Interviewer: The target is a TfoX N-terminal domain-containing protein from Bacteroidota, with this sequence: MTEAEKHFAELAAKMPEAQQGKMFGALCLKASNGKTFLLSKNENIAIKLSGELLEEALDLSGASIFEPSEGKKMNGWVQIPVEHQNRWKDFAQSAFEEVEKTAKKP

The starting design is a minibinder of 73 residues: SRRLRRELRRNRIKARVLLAEVIRANGGEAEVEEEEAEAEEEEYDAGDFPLEERYYLLLWIIRMTEMQLAALQ

In silico complex, binder last:
């Protein structure tokens, strides 16, 4: 088991209401409505955040919004490096709760 | 690692297909290879994300995979 897989498993164990999955080879967490709110790959996570939560996450050193090309950003997602893994659960829990509020399966 | 390189190759193909879909959704013209379209459909959860969001998430995964491979060299 890689370190990244270990860290993901520890995070997932703290969130029993979230479902584990895979997306394009990345491990992910889904809310009860099936919506993905967190991806994990290579010791990094991306968490779907908005509003004040997004701003709070961006205050962490090394955290950022992924920008694959100039002026093109992965809006709504904050990548948070493993050095802040002690904050992952708090942000993940908030993202889980927000995703359940904003989108529901029919 | 051969597994990560295969994964990266497949995801890069999926990224080209998904970009073409984004361009067409925005009124542009884009074409994809038949093989690329089939690969994207097999691993694609159409109901989870808006089209452009899926594309950026895929690009993020590609970047992380590239970093993973670089660390192994």
């Amino acid at each position: 088991m890689t370190e990244a897989e270990k860290h993901f498993a520890e995070l997932a164990a703290k969130m029993p209401e979230a479902q584990q999955g895979k997306m394009f080879g990345a491990l992910c967490l889904k809310a009860s409505n099936g919506k993905t709110f967190l991806l994990s790959k290579n010791e990094n996570i991306a968490i779907k955040l908005s509003g004040e939560l997004l701003e709070e996450a961006l205050d962490l050193s090394g955290a950022s919004i992924f920008e694959p090309s100039e002026g093109k950003k992965m809006n709504g997602w904050v990548q948070i490096p493993v050095e802040h893994q002690n904050r992952w659960k708090d942000f993940a829990q908030s993202a889980f709760e927000e995703v359940e509020k904003t989108a529901k399966k029919p | 690692s051969r597994r990560l390189r295969r994964e990266l190759r497949r995801n890069r193909i999926k990224a080209r297909v998904l970009l073409a879909e984004v361009i067409r959704a925005n009124g542009g013209e884009a074409e994809v290879e038949e093989e690329e379209a089939e690969a994207e459909e097999e691993e694609y959860d159409a109901g989870d994300f808006p089209l452009e969001e899926r594309y950026y998430l895929l690009l993020w995964i590609i970047r992380m995979t590239e970093m993973q491979l670089a660390a192994l060299q």

Where do they meet?

Designer: On the target's strands and loops. Binder helix 3 lays Leu57, Trp60 and Ile61 across a hydrophobic patch that includes target Met23, Leu39, Phe66 and Met74. Binder helix 1 meets target Phe24, while a binder loop reaches target Lys30 and Thr36. All structures and binding changes here are computed predictions, not measurements.

Interviewer: What does D48Q+L59P+Q68Y do?

Designer: Computed binding drops sharply, and the complex cannot be modelled reliably. Originally, binder Asp48 hydrogen-bonds to the backbone of target Thr36, Leu59 rests against target Phe66 and Pro68, and Gln68 meets target Asn42. Proline probably disrupts helix 3, though the edits are not separated.

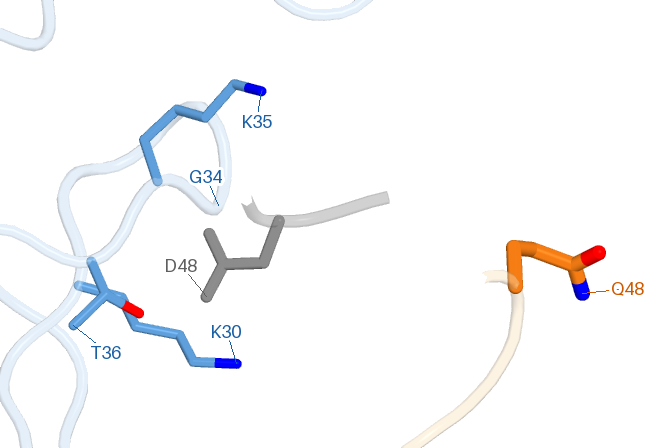
D48Q overlaid on the earlier pose, with the old side chain gray, the new one orange, and target Lys30, Gly34, Lys35 and Thr36 blue. These views use one predicted model apiece and draw its polar contacts as dashes; some don't hold up in repeat predictions, and the text doesn't count them.

Interviewer: And Q68R alone?

Designer: Predicted binding is reduced. Glutamine in helix 3 sits against target Asn42, whereas arginine only grazes it and target Thr2. Binder Glu53 also loses its polar bonds. The longer, charged side chain may fit this polar edge less well.

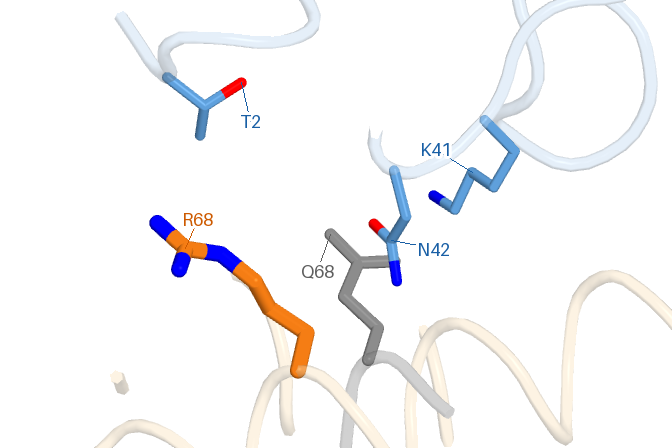
Q68R beside target Thr2, Lys41 and Asn42.

Interviewer: What about E53Q, also in helix 3?

Designer: Predicted binding is essentially unchanged, so the starting design remains the incumbent. Glutamate's salt bridge to target Lys48 and hydrogen bond to target Trp77 give way to glutamine lying against target Met74. Those bonds seem dispensable, or are offset by gains such as binder Arg3 pairing with target Glu5.

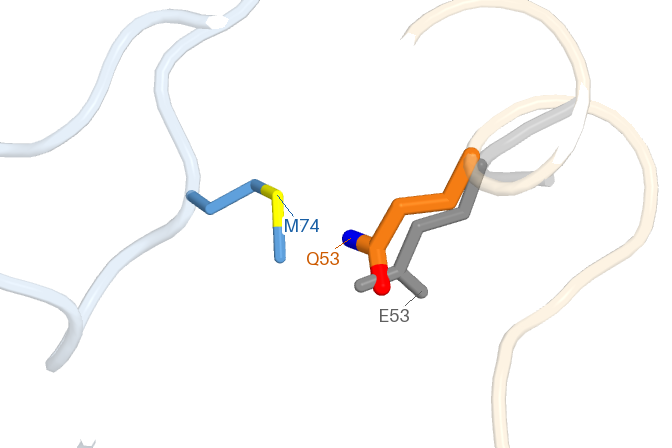
E53Q near target Met74, with the old binder overlaid on the new pose.

Interviewer: How does W60Y fare?

Designer: Computed binding goes down. Tyrosine still reaches target Ala46, Phe66 and Gln79, but gives up tryptophan's hydrogen bond to that glutamine and its contact with target Leu39, Lys41, Met74 and others. The smaller ring probably covers too little of this broad patch.

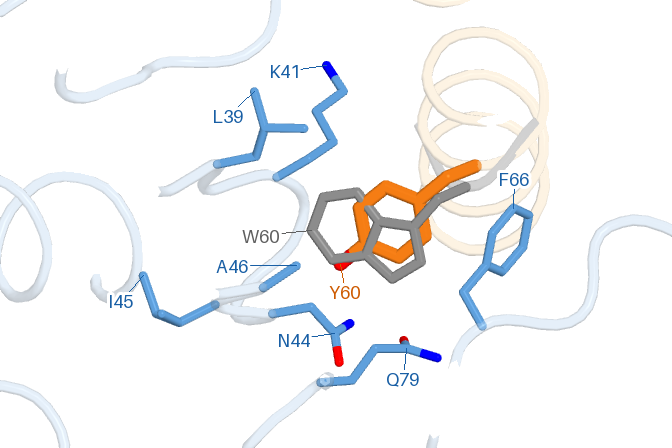
W60Y among target Leu39, Lys41, Asn44, Ile45, Ala46, Phe66 and Gln79.

Interviewer: What comes of A39I+E40A+E53Q+L58H?

Designer: Predicted binding is improved, and this becomes the incumbent. In binder helix 2, previously out of contact at both positions, Ile39 brushes target Phe24 while Ala40 stays clear. In helix 3, Gln53 meets target Met74, and His58 takes over leucine's contact with target Phe24. Binder Asp45 gains a hydrogen bond to the backbone of target Lys22. E53Q was neutral alone, but no single edit can be credited.

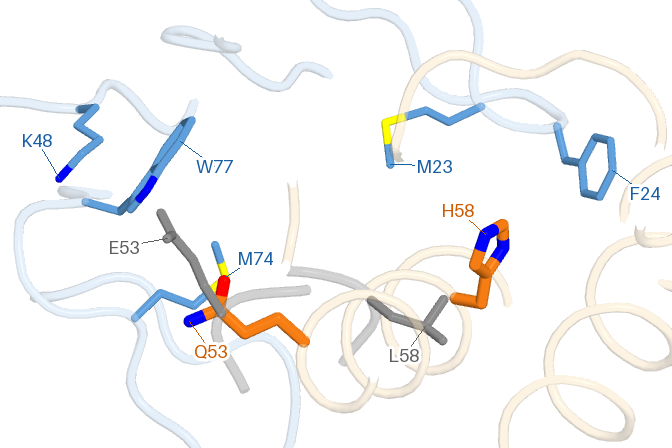
E53Q and L58H with target Met23, Phe24, Lys48, Met74 and Trp77.

Interviewer: And L57I on that incumbent?

Designer: Computed binding holds about level, and leucine stays. Isoleucine keeps target Met74 but trades target Met23 and Phe66 for Leu39, apparently an even exchange of hydrophobic contacts.

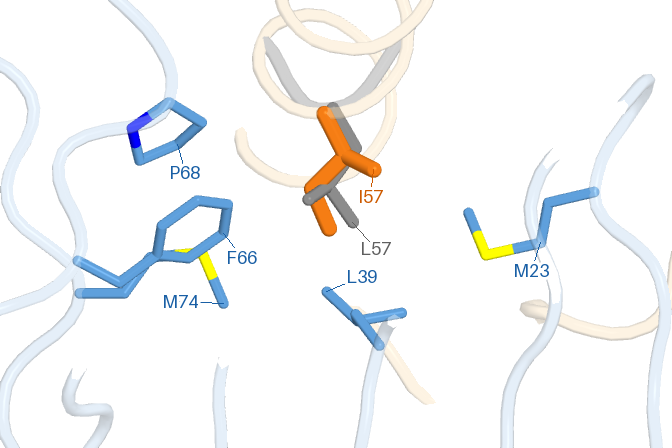
L57I with target Met23, Leu39, Phe66, Pro68 and Met74.

Interviewer: The next round is I39V+Y44D+Q53D+H58N. What happens?

Designer: Predicted binding is reduced. Binder Val39 no longer reaches target Phe24, and Asp44 in the loop only skims the ring that tyrosine leaned on, though Asn58 keeps contact. Binder Asp53 hardly reaches target Met74, and helix 1 loses salt bridges to target Glu5 and Lys41. Any of these changes might contribute.

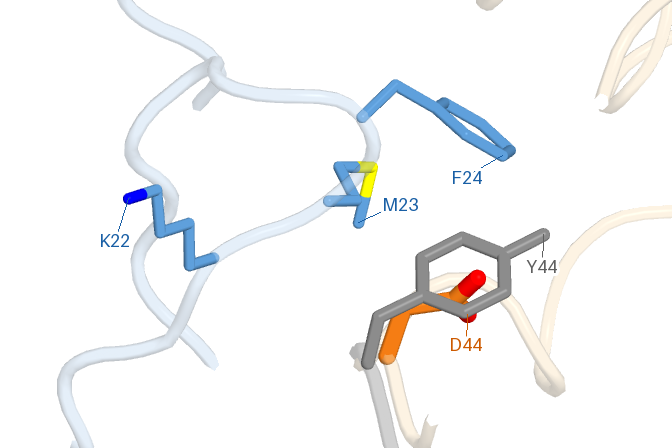
Y44D beside target Lys22, Met23 and Phe24.

Interviewer: What does R63Q do?

Designer: It lowers computed binding. In the incumbent, this helix 3 arginine hydrogen-bonds to the backbone of target Pro68, which glutamine merely grazes. Arginine's length probably lets it reach the carbonyl.

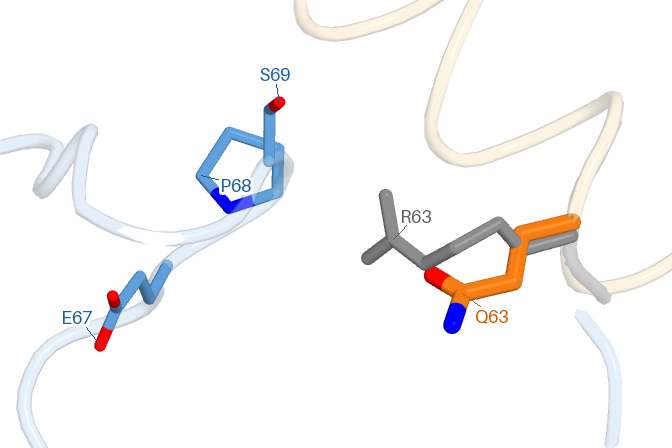
R63Q near target Glu67, Pro68 and Ser69.

Interviewer: How about E21A+E33T+R54Q?

Designer: Computed binding goes up, and all three edits are carried forward. They lie in helix 1, a loop and helix 3 respectively, with no lasting target contact before or after. Binder Glu43 newly meets target Lys22, but the contacts do not really explain the gain.

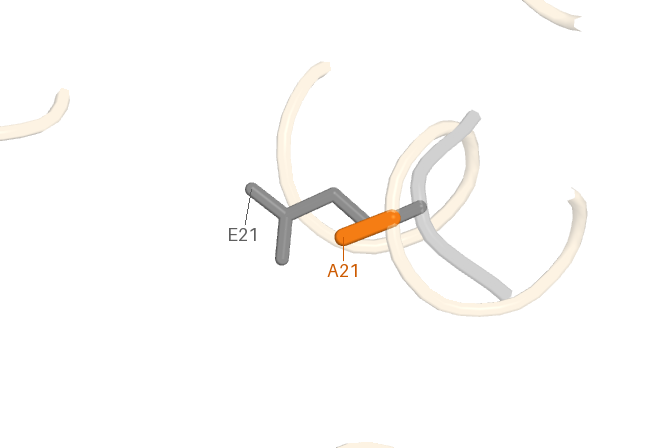
E21A, with no target residue near enough to draw.

Interviewer: And E7Y in helix 1?

Designer: Predicted binding is greatly reduced. Glutamate lies against target Gly25, while tyrosine touches target Phe24 and Gly25 and hydrogen-bonds to their backbones. However, binder Asn11 loses its bond to the backbone of target Phe24, and binder Arg10 loses contact with that residue. The bulky ring may make its contacts at its neighbours' expense.

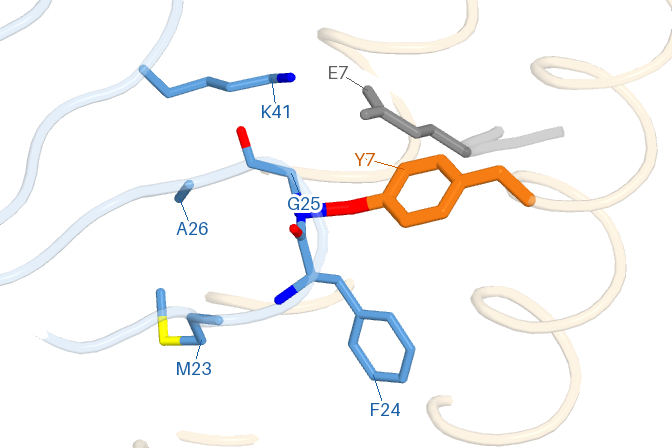
E7Y with target Met23, Phe24, Gly25, Ala26 and Lys41.

Interviewer: What about D45Q in the binder's loop?

Designer: Computed binding falls steeply. Glutamine retains some hydrogen bonding, but loses aspartate's packing against target Lys30 and the bond between its own backbone and that of target Lys22. A short, negative side chain plausibly suits this spot between lysines better.

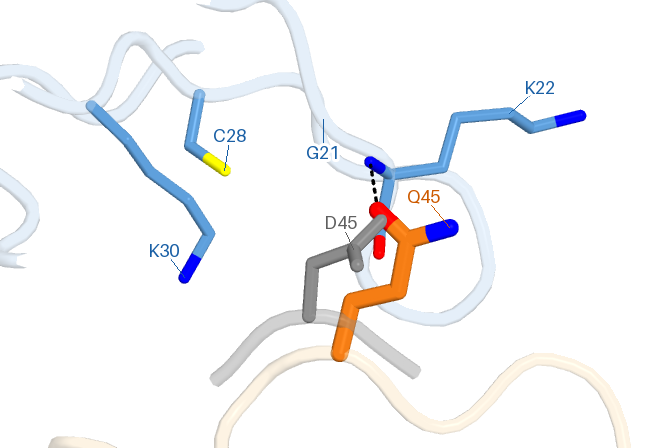
D45Q among target Gly21, Lys22, Cys28 and Lys30.

Interviewer: Where does Y44D+Q53G+L57M+H58L land?

Designer: Predicted binding is reduced. Binder Asp44 and Leu58 keep contact with target Phe24, and Met57 exchanges target Met23 for Leu39 and Trp77. But binder Gly53 scarcely meets target Met74, and binder Arg10 and Lys14 leave target Phe24. Glycine may also loosen helix 3, though this round cannot isolate that.

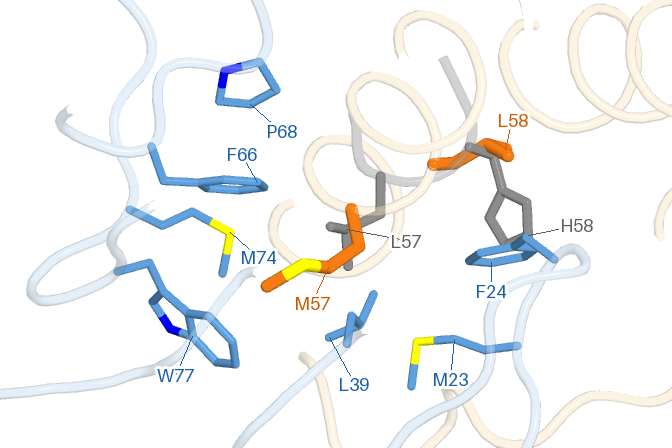
L57M and H58L with target Met23, Phe24, Leu39, Phe66, Pro68, Met74 and Trp77.

Interviewer: And Y44D by itself?

Designer: Predicted binding is improved, giving a new incumbent. Tyrosine's contact with target Phe24 disappears, and aspartate only brushes target Lys22, but binder Glu7, Asn11 and Glu42 now close against target Phe24. Removing the ring may make room for them, and negative charge may suit the nearby lysine. The earlier losses involving Y44D therefore seem to depend on its companions.

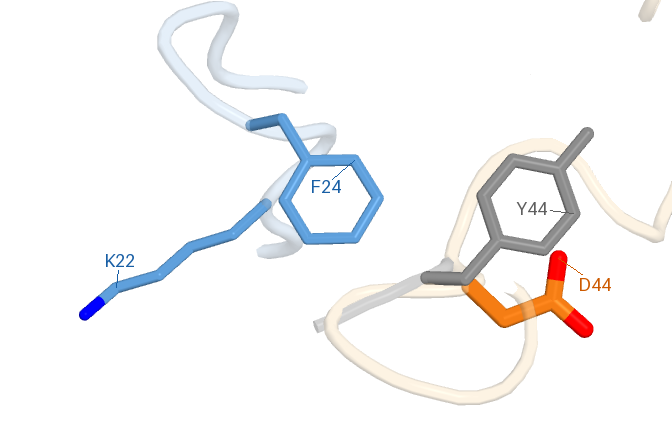
Y44D near target Lys22 and Phe24.

Interviewer: What follows from I39V+Q53S+L57I+H58N?

Designer: Computed binding goes far down. Binder Val39 and Ser53 lose touch with target Phe24 and Met74 respectively. Binder Ile57 and Asn58 move onto target Phe24, while binder Glu7 and Arg10 leave it. That rearrangement may be costly, but I cannot assign it to one edit.

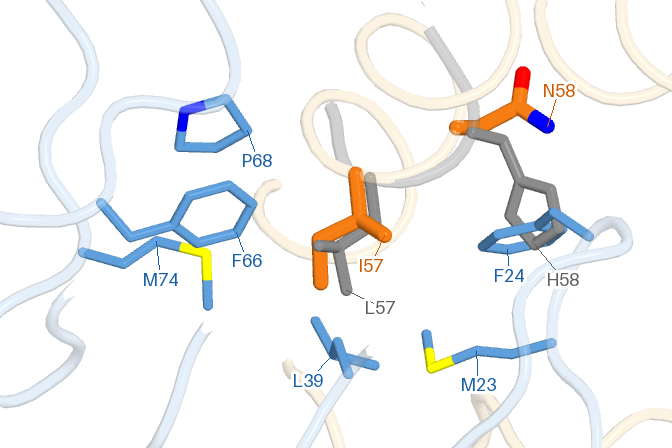
L57I and H58N with target Met23, Phe24, Leu39, Phe66, Pro68 and Met74.

Interviewer: How does K14L, in helix 1, fare?

Designer: Predicted binding is reduced. Leucine touches target Phe24 as lysine does, but binder Asn11 no longer nestles against it, and binder Glu43 loses its hydrogen bond to that residue's backbone.

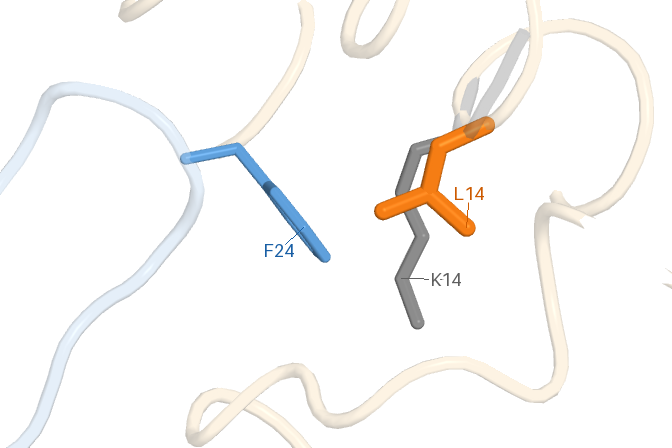
K14L beside target Phe24.

Interviewer: And K14M?

Designer: Computed binding drops sharply. Methionine also reaches target Phe24, yet binder Glu43 lets go of target Lys22 and Phe24. Both replacements remove a positive charge, so lysine may help position the binder's acidic loop. The contacts do not clearly explain why methionine costs more.

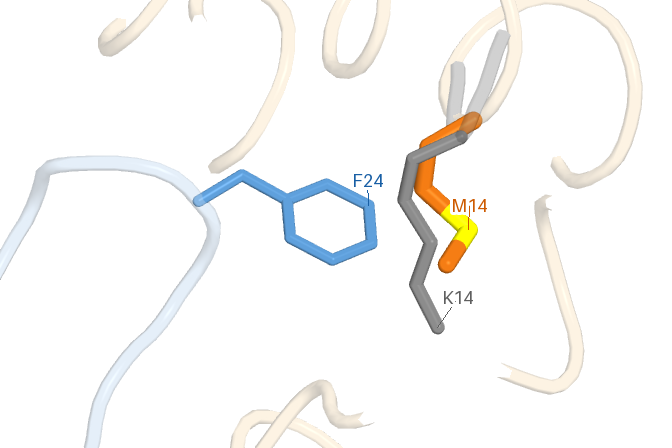
K14M beside target Phe24.

Interviewer: What about E43D+F49E+R63K+Q68K?

Designer: Predicted binding is greatly reduced. In the binder's loop, Glu49 bonds to the backbone of target Thr36 but abandons phenylalanine's contacts with target Leu39, Met74 and Trp77. Binder Asp43, Lys63 and Lys68 all lack their predecessors' hydrogen bonds. A charge facing the hydrophobic patch is one plausible cause among several.

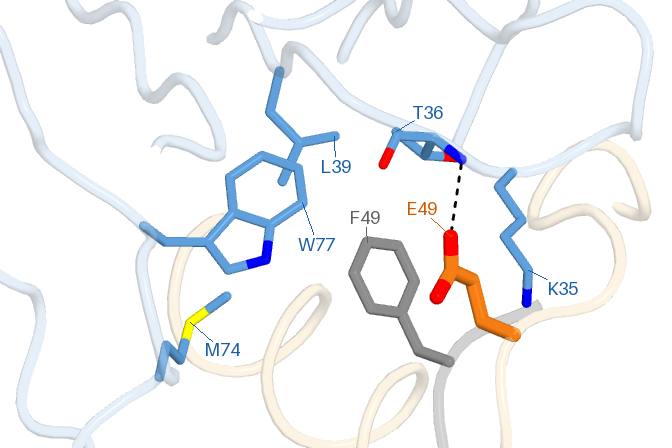
F49E with target Lys35, Thr36, Leu39, Met74 and Trp77.

Interviewer: What does I39V+Q53D+L57I+H58N give?

Designer: A large fall in computed binding. Binder Asp53 keeps target Met74 and adds a salt bridge to target Lys72. Yet, as in the Q53S version, binder Ile57 and Asn58 shift onto target Phe24 while binder Glu7, Arg10 and Val39 come away. This suggests the shared edits are the trouble, and the salt bridge cannot compensate.

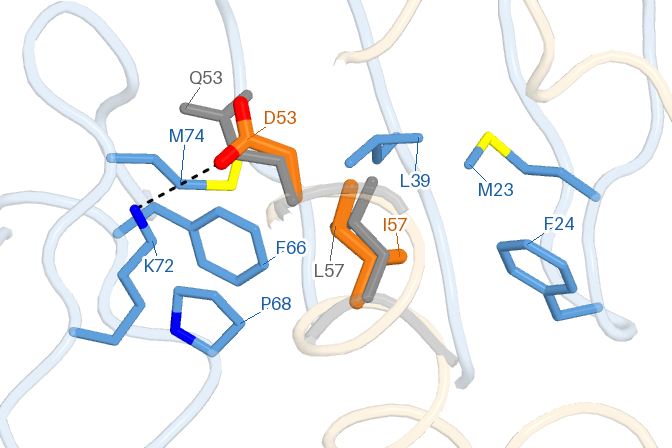
L57I and Q53D with target Met23, Phe24, Leu39, Phe66, Pro68, Lys72 and Met74.

Interviewer: And D45E+L57M+I61Y+Q68R?

Designer: Predicted binding is much reduced, with no dependable structure from which to read new contacts. In the incumbent, binder Ile61 fits against target Met23 and Ala26, where tyrosine may be too large. The edits also replace binder Leu57 on the hydrophobic patch and the hydrogen-bonding Asp45 and Gln68, so the cause stays open.

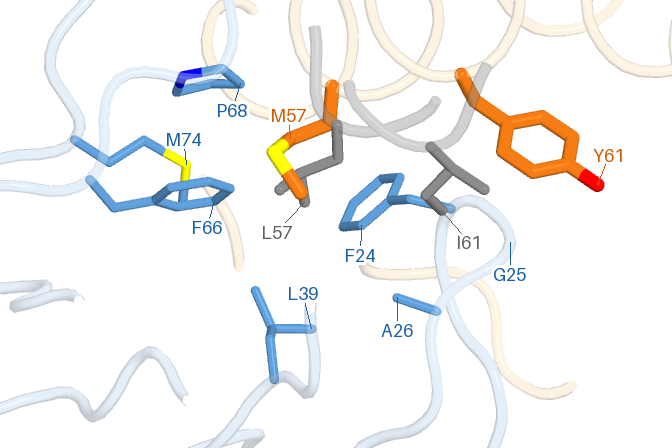
L57M and I61Y with target Phe24, Gly25, Ala26, Leu39, Phe66, Pro68 and Met74.

Interviewer: Which design is best overall?

Designer: The incumbent carrying E21A+E33T+A39I+E40A+Y44D+E53Q+R54Q+L58H, whose predicted binding is greatly improved over the start, with a confidently modelled interface. Its sequence is: SRRLRRELRRNRIKARVLLAAVIRANGGEAEVTEEEAEIAEEEDDAGDFPLEQQYYLHLWIIRMTEMQLAALQ

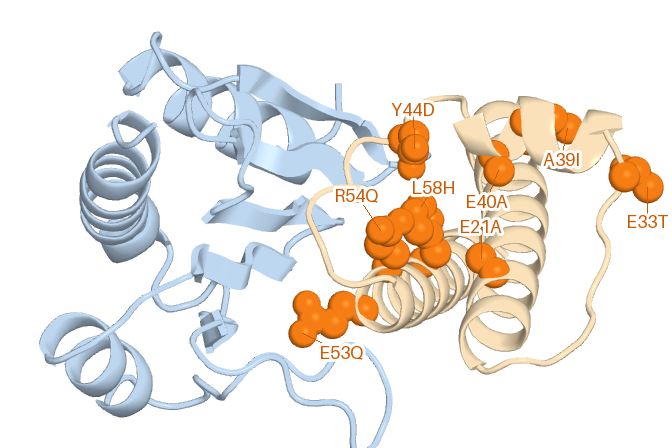
The whole final complex, with the target pale blue, the binder pale orange and side chains that differ from the start as orange spheres.

Interviewer: What does this target want from a binder?

Designer: The predictions favor a hydrophobic centre with well-placed polar edges. In the centre, binder position 60 prefers tryptophan to tyrosine, and 57 accepts leucine or isoleucine. Binder Phe49 and Ile61 complete that surface, though they change only in combinations. At the edges, the binder does best with a long Arg63 reaching the backbone of target Pro68, a neutral Gln68 by target Asn42, and a short, acidic Asp45 between target Lys22 and Lys30.

Around target Phe24, the predictions favor a polar collar of binder Glu7, Arg10, Asn11, Lys14 and Glu43, with aspartate at nearby position 44. They argue against tyrosine at binder position 7 and hydrophobic replacements at 14 and, less certainly, against proline or glycine in helix 3, charge at 49 and extra bulk at 61. An added contact appears to be a poor trade when it displaces the binder residues already surrounding target Phe24.